# A nanobody interface with a Massilia DUF4926 protein

The target is the DUF4926 domain-containing protein from Massilia sp. CF038.

Target sequence: MVDPKIKLYDAVRIKGLSQPHVFESDCFNMRQPRVGDVAYVIEIYEGPPGYELECSGENGITEWLLAFSPEEVELEKVAGSANG

Starting nanobody, numbered sequentially along the chain: QVQLVESGGGLVQAGGSLRLSCVVSGSISGGYIIGWYRQAPGKQRELVAAISSRGLIRYVDSVKGRFTISKDNAKKTVYLQMNSLKPEDTADYFCNLTDLWNRGDTVWGQGTQVTVSS

Modelled complex:
């Protein structure tokens, strides 16, 4: 079940991860996500429930872009997120 | 079931332009990435540019400033506008689609040949 307080385009911090056992790089996935990463909510899915998250490095280049079920990721909304 | 069909390849002189199209048929109900790749004879297939279903875009350095990826959701088409073409851009160009949920569900198109003459 997705957290109803998290909205599209919010900044969220990864507080916990349950990851697939294999990481494969692709055109948007240069590294696997890590606890402590700050990502933006690109989409919130309902069937099945989940989050599409994007994490960029300081140069604005995407480091990963992945969809997670709510069980796979623990998120904390970053204070001061302006997006509603 | 998803299928991809590329078109728009051809023979062009250096400095010229081409626009490739990748038409997506079938149903997709989640997040995805469409990438353009190219493969020259005797070389490995390499990424050129990619666009996500929500409009995130990436280019490799060798095409940055010359190529533009875009999409038209109504036509279910992803474009690659290639300007200032060089002989080094000669390759077979492929689009693919990767599902952000099920990363093993990659679909490839058949390819379209681009030949850039001096």
């Amino acid at each position: 079940m997705v957290d109803p307080k998290i909205k599209l385009y919010d900044a969220v911090r990864i507080k916990g991860l349950s990851q697939p056992h294999v990481f494969e790089s692709d055109c948007f996935n240069m590294r696997q996500p890590r606890v402590g990463d700050v990502a933006y909510v690109i989409e919130i899915y309902e069937g099945p429930p989940g989050y599409e998250l994007e994490c960029s490095g300081e140069n604005g280049i995407t480091e990963w872009l992945l969809a997670f079920s709510p069980e796979e990721v623990e998120l904390e909304k970053v204070a001061g997120s302006a997006n509603g | 079931q998803v299928q991809l069909v590329e078109s728009g390849g051809g023979l062009v002189q250096a400095g010229g332009s081409l626009r490739l199209s990748c038409v997506v048929s079938g149903s997709i109900s989640g997040g995805y990435i469409i990438g353009w790749y190219r493969q020259a004879p005797g070389k490995q297939r390499e990424l050129v540019a990619a666009i996500s279903s929500r409009g995130l875009i990436r280019y490799v350095d060798s095409v940055k400033g010359r190529f533009t990826i875009s999409k038209d959701n109504a036509k279910k088409t992803v474009y690659l506008q290639m300007n200032s073409l060089k002989p080094e851009d000669t390759a077979d160009y492929f689009c693919n689609l990767t599902d952000l949920w099920n990363r093993g569900d990659t679909v490839w198109g058949q390819g379209t040949q681009v030949t850039v003459s001096s």

Nothing here has been measured: all structures and effects on binding are computed predictions.

## The CDR loops around target Phe28 and Leu65

Round 1 tries I57L/L100D. Binder Ile57 grazes target Phe28, while Leu100 in CDR3 rests on target Glu52 and Leu65. With these swaps, the complex is predicted to be less stable, and the starting design remains the incumbent. No reliable pose emerges, but aspartate plausibly removes a hydrophobic contact while placing negative charge beside a glutamate.

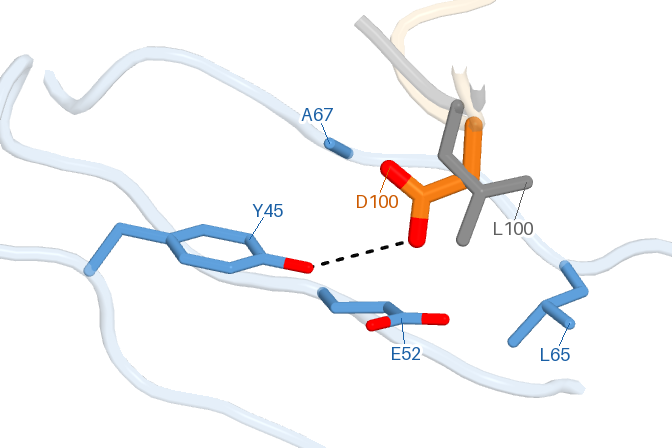
L100D near target Tyr45, Glu52, Leu65 and Ala67, with the old side chain gray, the new one orange and target residues blue. In every panel, a dashed line is a polar contact in that particular model; the description keeps to bonds found in a majority of the models.

Round 2 tries I33V/S53N. Binder Ile33 lies against target Phe28 and Leu65, and binder Ser53 brushes target Glu52. If you make these swaps, predicted binding goes up, so the variant becomes the incumbent. The valine keeps target Phe28 but releases Leu65, and the asparagine skims target Tyr45. These contacts do not explain the gain.

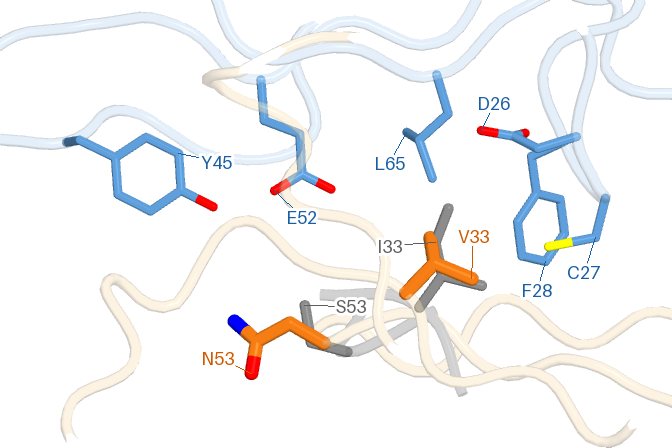
I33V/S53N beside target Phe28, Tyr45, Euro-free Glu52 and Leu65.

Round 3 tries R54N/L56Y. Binder Arg54 leans on target Ile42 and forms a salt bridge with Glu43; binder Leu56 meets target Phe28 and Thr62. The pair is predicted to disfavor binding and is dropped. The pose is uncertain, but asparagine cannot keep the salt bridge, and tyrosine may fit poorly in the leucine's space.

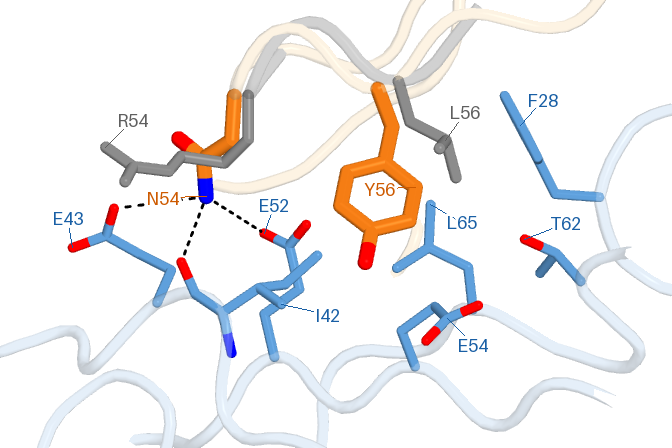
R54N/L56Y among target Phe28, Ile42, Glu43 and Thr62.

Round 4 tries G30Y/G31L/A50Y/I51T. Both binder glycines lightly touch target Tyr45, the second also Glu52. Binder Ala50 sits against target Cys27 and Phe28, and binder Ile51 grazes that ring. Engineered into the incumbent, the set greatly loosens predicted binding. No dependable pose results; large side chains replacing very small ones may crowd the interface.

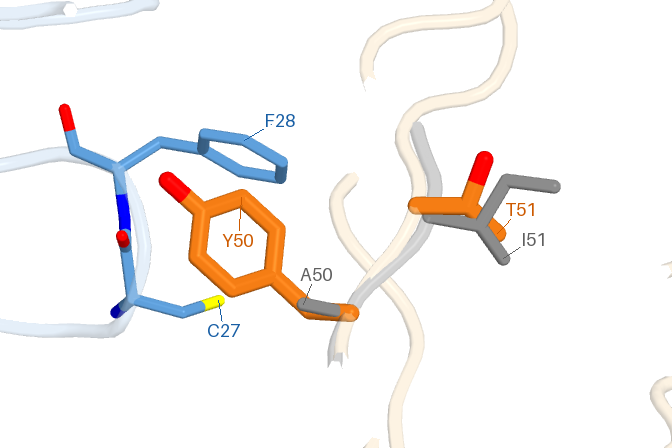
A50Y/I51T by target Cys27 and Phe28, with the variant laid onto the earlier design's pose.

## CDR2, CDR3 and the target's acidic residues

Round 5 tries N53S/R54K/T98K/W101L. Binder Asn53 skims target Tyr45, binder Arg54 pairs with target Glu43, and binder Thr98 just reaches target Asp26. Binder Trp101 covers target Tyr45, Gly50, Ala67, Phe68 and Ser69. The variant shows a predicted affinity gain and becomes the incumbent.

Binder Lys98 forms a salt bridge with target Asp26, while binder Lys54 preserves the one with target Glu43. The leucine lies across target Tyr45, Pro48, Ala67 and Phe68, and the restored serine brushes target Glu52. The added charge pair may outweigh losses such as the backbone hydrogen bond from binder Leu100 to target Ala67, though no swap is isolated.

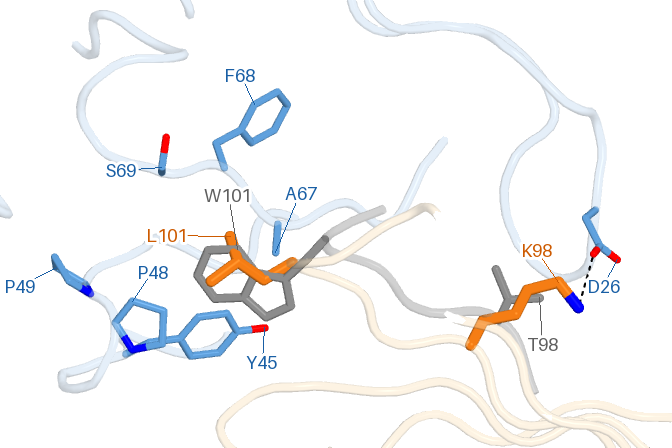
T98K/W101L with target Asp26, Tyr45, Pro48, Ala67 and Phe68.

Round 6 tries A50D/L56T/I57F/R58N. All four old residues touch target Phe28, the isoleucine only faintly, and binder Arg58 hydrogen-bonds to the backbone of target Cys27. Assuming the binder acquires this set, the complex is expected to be far less stable. The variant cannot be placed reliably; polar replacements probably suit the aromatic ring poorly.

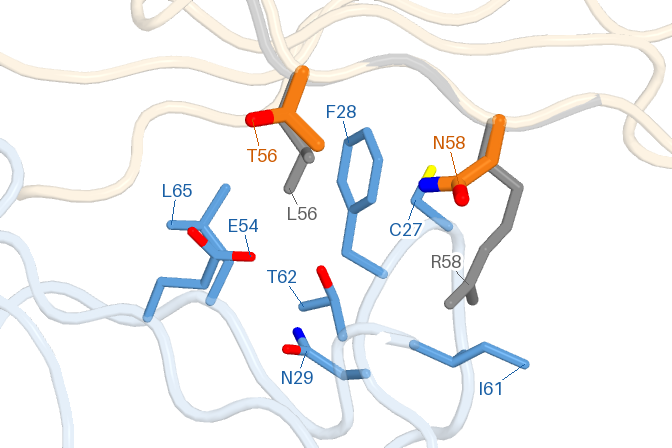
L56T/R58N near target Cys27, Phe28 and Thr62, with the variant laid onto the earlier design's pose.

Round 7 tries K54L/R58S. Binder Lys54 contacts target Ile42 and Glu43, and binder Arg58 holds target Cys27 and Phe28. Make these swaps and predicted binding falls sharply. There is no trustworthy pose, but leucine cannot pair with an acid, and serine is probably too short to replace the arginine.

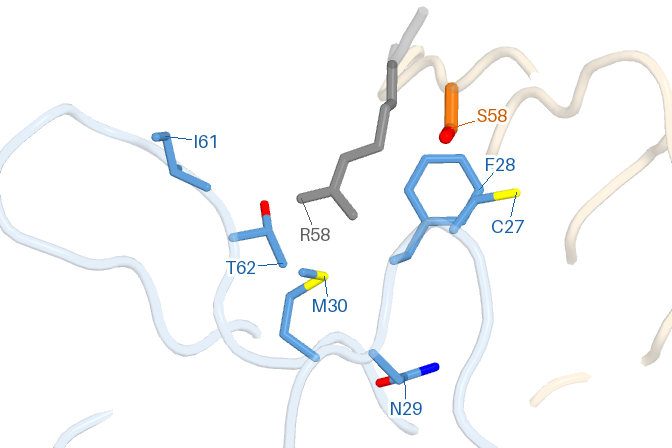
R58S beside target Cys27, Phe28 and Asn29.

Round 8 tries D99G/D105L. Neither CDR3 aspartate has a lasting contact with the target. The pair strongly favors predicted binding and is carried into the incumbent. The new residues make no persistent contact either, yet binder Leu56 gains target Leu65 and binder Leu101 gains target Gly50. The effect seems indirect: less negative charge may ease the approach to an acidic target, or the loop may settle differently.

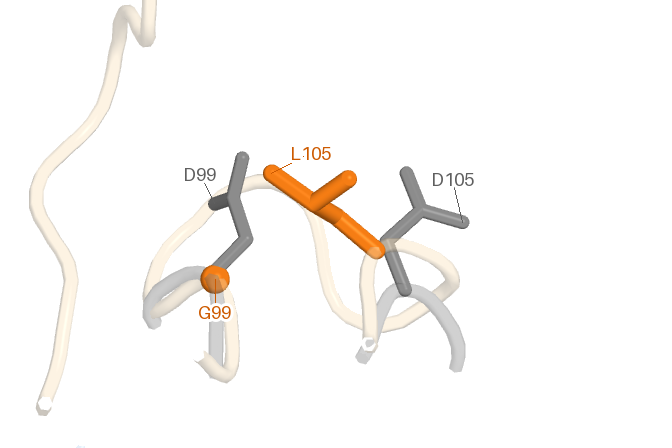
D99G/D105L, with no target residue near enough to draw.

## The surface around target Glu54, Thr62 and Tyr45

Round 9 tries S29G/I51L/L56K/R58N. Binder Ser29 skims target Gly47 and Pro48, and binder Ile51 grazes target Phe28. Binder Leu56 nestles among target Phe28, Glu54, Thr62 and Leu65, while binder Arg58 holds target Cys27 and Phe28. Built into the incumbent, these swaps loosen modelled binding.

The lysine gains a salt bridge with target Glu54 and a hydrogen bond to Thr62, and the asparagine still bonds to target Cys27. However, binder Gly31 loses its backbone hydrogen bond to target Tyr45. The new polar contacts may not repay the cost of partly burying a charge.

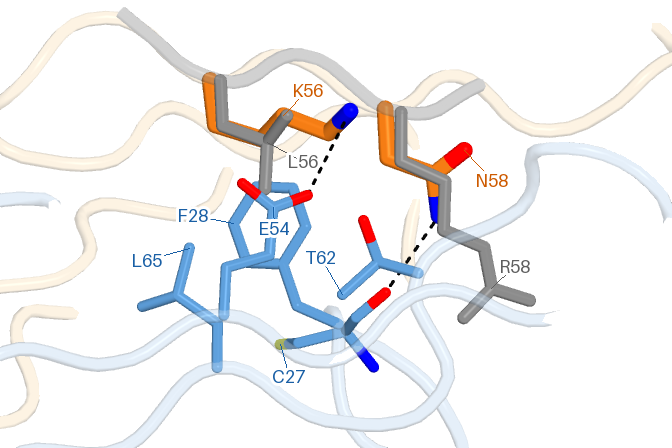
L56K/R58N with target Cys27, Phe28, Glu54 and Thr62.

Round 10 tries G30R/L56K/I57L/L101F. Binder Gly30 and Ile57 brush target Tyr45 and Phe28 respectively. Binder Leu56 occupies the same niche, and binder Leu101 spans target Tyr45, Pro48, Gly50, Ala67 and Phe68. The result is a predicted affinity loss.

The lysine again pairs with target Glu54, and the arginine picks up target Pro48, which the phenylalanine misses. Despite other gains, binder Tyr37 loses its hydrogen bond to target Asp26, and binder Arg103 its links to target Ala67 and Glu72. Those losses may tip the balance.

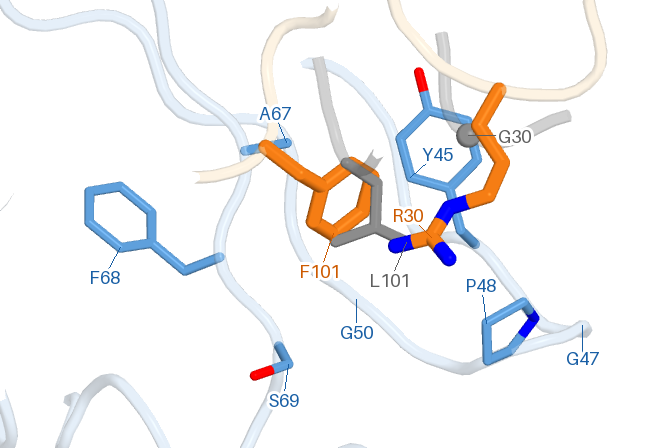
G30R/L101F near target Tyr45, Pro48, Ala67 and Phe68.

Round 11 tries A50P/I51E/S52R/L56F. Binder Ala50 and Leu56 press on target Phe28, which binder Ile51 and Ser52 touch lightly. With this set, the modelled complex is much less stable. The glutamate and arginine find no steady partner, while the phenylalanine makes backbone hydrogen bonds with target Gly60 and Thr62. Hydrogen bonds to target Tyr45 and Asp26 vanish, suggesting that a reshaped CDR2 shifts the binder.

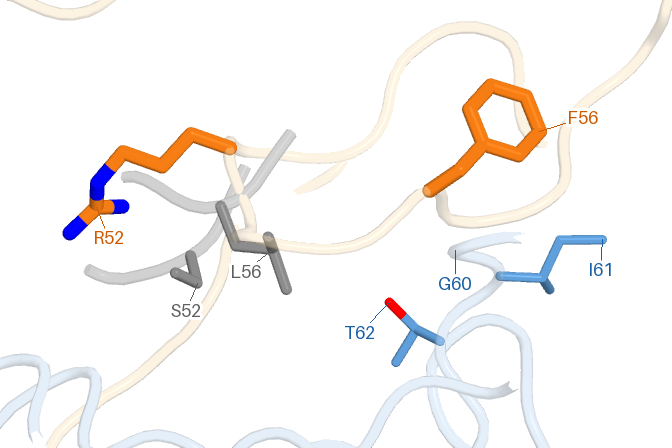
S52R/L56F near target Gly60, Ile61 and Thr62, with the old binder laid onto the new pose.

## Polar contacts from target His21 to Glu43

Round 12 tries G30V/S52F/R58Y/R103P. Binder Gly30 and Ser52 make only glancing contacts, and binder Arg58 bonds to target Cys27. Binder Arg103 hydrogen-bonds to target His21 and Ala67 and pairs with Glu72. If you make these swaps, predicted binding drops steeply. The pose is unresolved, but losing both arginines' polar contacts is a plausible cause, and proline may distort CDR3.

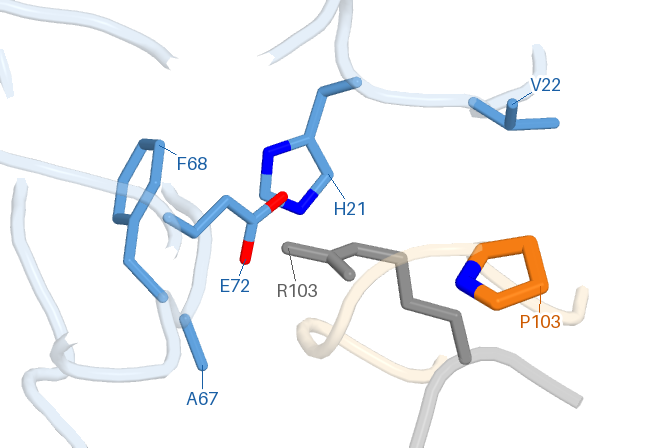
R103P beside target His21, Ala67 and Glu72.

Round 13 tries G31A/V33Y/S53I/I57F. Binder Gly31 bonds through its backbone to target Tyr45, and binder Val33 rests on target Cys27 and Phe28; the serine and isoleucine are peripheral. The set is predicted to disfavor binding heavily. The new tyrosine hydrogen-bonds to target Asp26, but binder Tyr37 loses that partner, the alanine only grazes target Tyr45, and binder Arg58 leaves target Phe28. Added bulk may displace these neighbors.

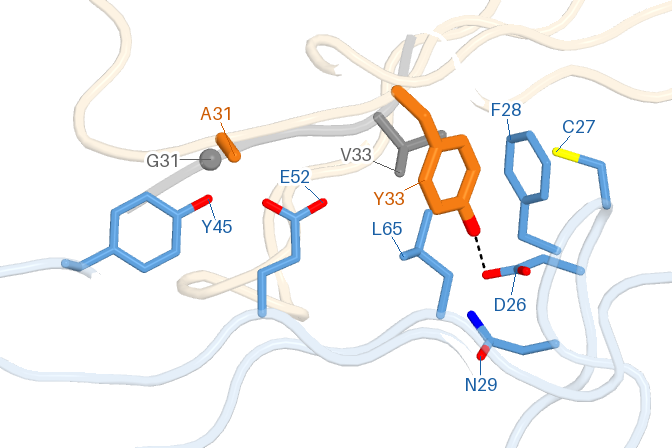
G31A/V33Y with target Asp26, Cys27, Phe28 and Tyr45.

Round 14 tries I51S/L56W. Binder Ile51 grazes target Phe28, and binder Leu56 meets target Phe28, Glu54, Thr62 and Leu65. Introduced into the incumbent, the pair greatly weakens computed binding. The tryptophan reaches target Ile42 and hydrogen-bonds to Thr62, and the serine still grazes target Phe28, so the contacts do not explain the loss. Perhaps the isoleucine supports CDR2 from within.

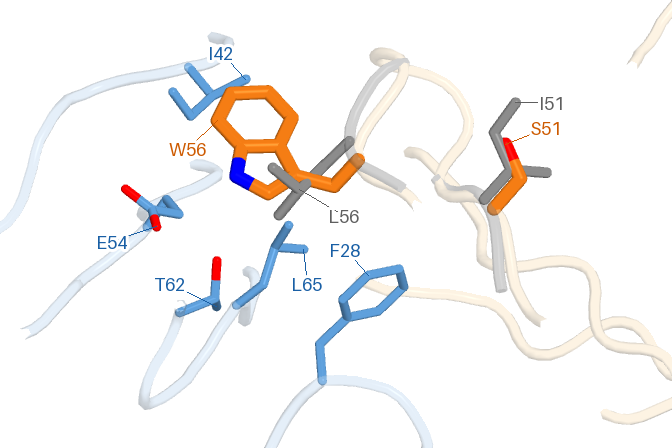
I51S/L56W among target Phe28, Ile42, Glu54, Thr62 and Leu65.

Round 15 tries A50E/K54S/R58G/R103N. Binder Ala50 and Arg58 contact target Cys27 and Phe28, while binder Lys54 and Arg103 pair with target Glu43 and Glu72 respectively. The variant shows a large predicted affinity loss. The glutamate lands near target Asp26, the glycine hardly reaches the target, and the asparagine disengages. Repulsion and lost salt bridges probably outweigh the serine's hydrogen bond to target Glu52.

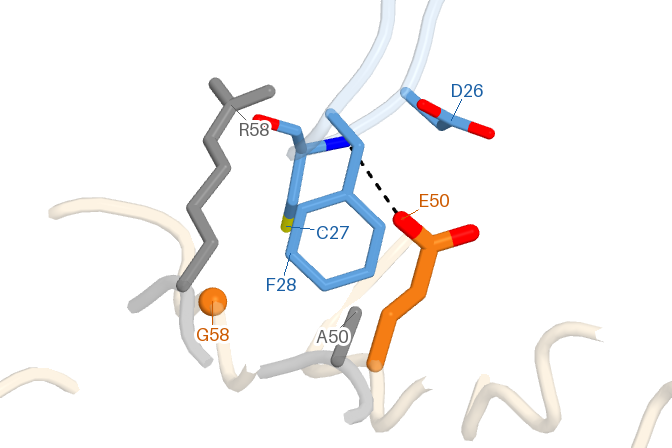
A50E/R58G beside target Asp26, Cys27 and Phe28.

Round 16 tries S53R/K54N. Binder Ser53 brushes target Tyr45 and Glu52, and binder Lys54 lies along target Ile42, paired with Glu43. Given these swaps, the complex is predicted to be less stable. The arginine takes over the salt bridge, but the hydrogen bond to target Tyr45 moves from binder Gly31 to Gly30, and binder Tyr37 releases target Asp26. Moving the charge may pull the interface out of alignment.

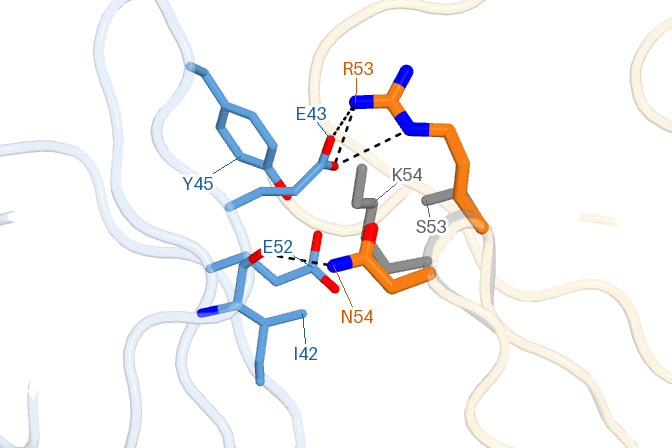
S53R/K54N near target Ile42, Glu43, Tyr45 and Glu52.

## The whole interface

The best predicted design comes from round 8. It carries I33V/R54K/T98K/D99G/W101L/D105L, has a confidently modelled interface, and is expected to bind far better than the start.

Final sequence: QVQLVESGGGLVQAGGSLRLSCVVSGSISGGYVIGWYRQAPGKQRELVAAISSKGLIRYVDSVKGRFTISKDNAKKTVYLQMNSLKPEDTADYFCNLKGLLNRGLTVWGQGTQVTVSS

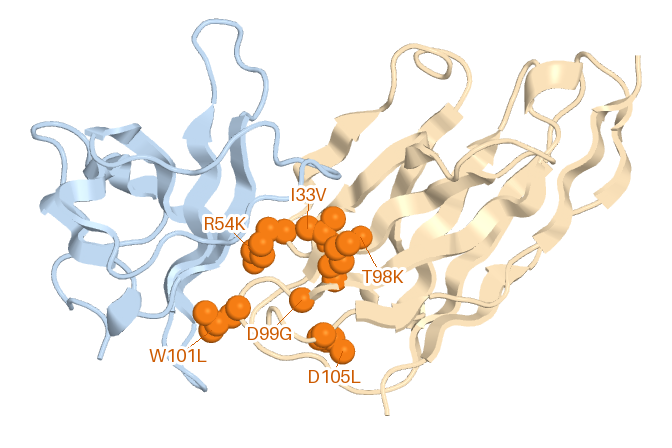
The final complex, with the target pale blue, the binder pale orange and side chains that differ from the start as orange spheres.

The predictions favor compact nonpolar residues around target Cys27 and Phe28: binder Val33, Leu47, Ala50 and Leu56, with binder Arg58 bonding to the target backbone. In CDR3, Leu100 rests on target Glu52, and binder Leu101 covers the patch around target Tyr45 and Phe68.

They also favor well-placed positive charges, with binder Lys54, Lys98 and Arg103 facing target Glu43, Asp26 and Glu72 respectively, and neutral residues at binder positions 99 and 105. Hydrogen bonds from binder Gly31 to target Tyr45 and from binder Tyr37 to target Asp26 appear worth preserving.

Disfavored designs include those with acids at binder positions 50 or 100, bulky residues at 31, 33 or 50, lysine or aromatics at 56, or no positive charge at 54, 58 or 103. Because the swaps always come in groups, each single-position preference remains an inference.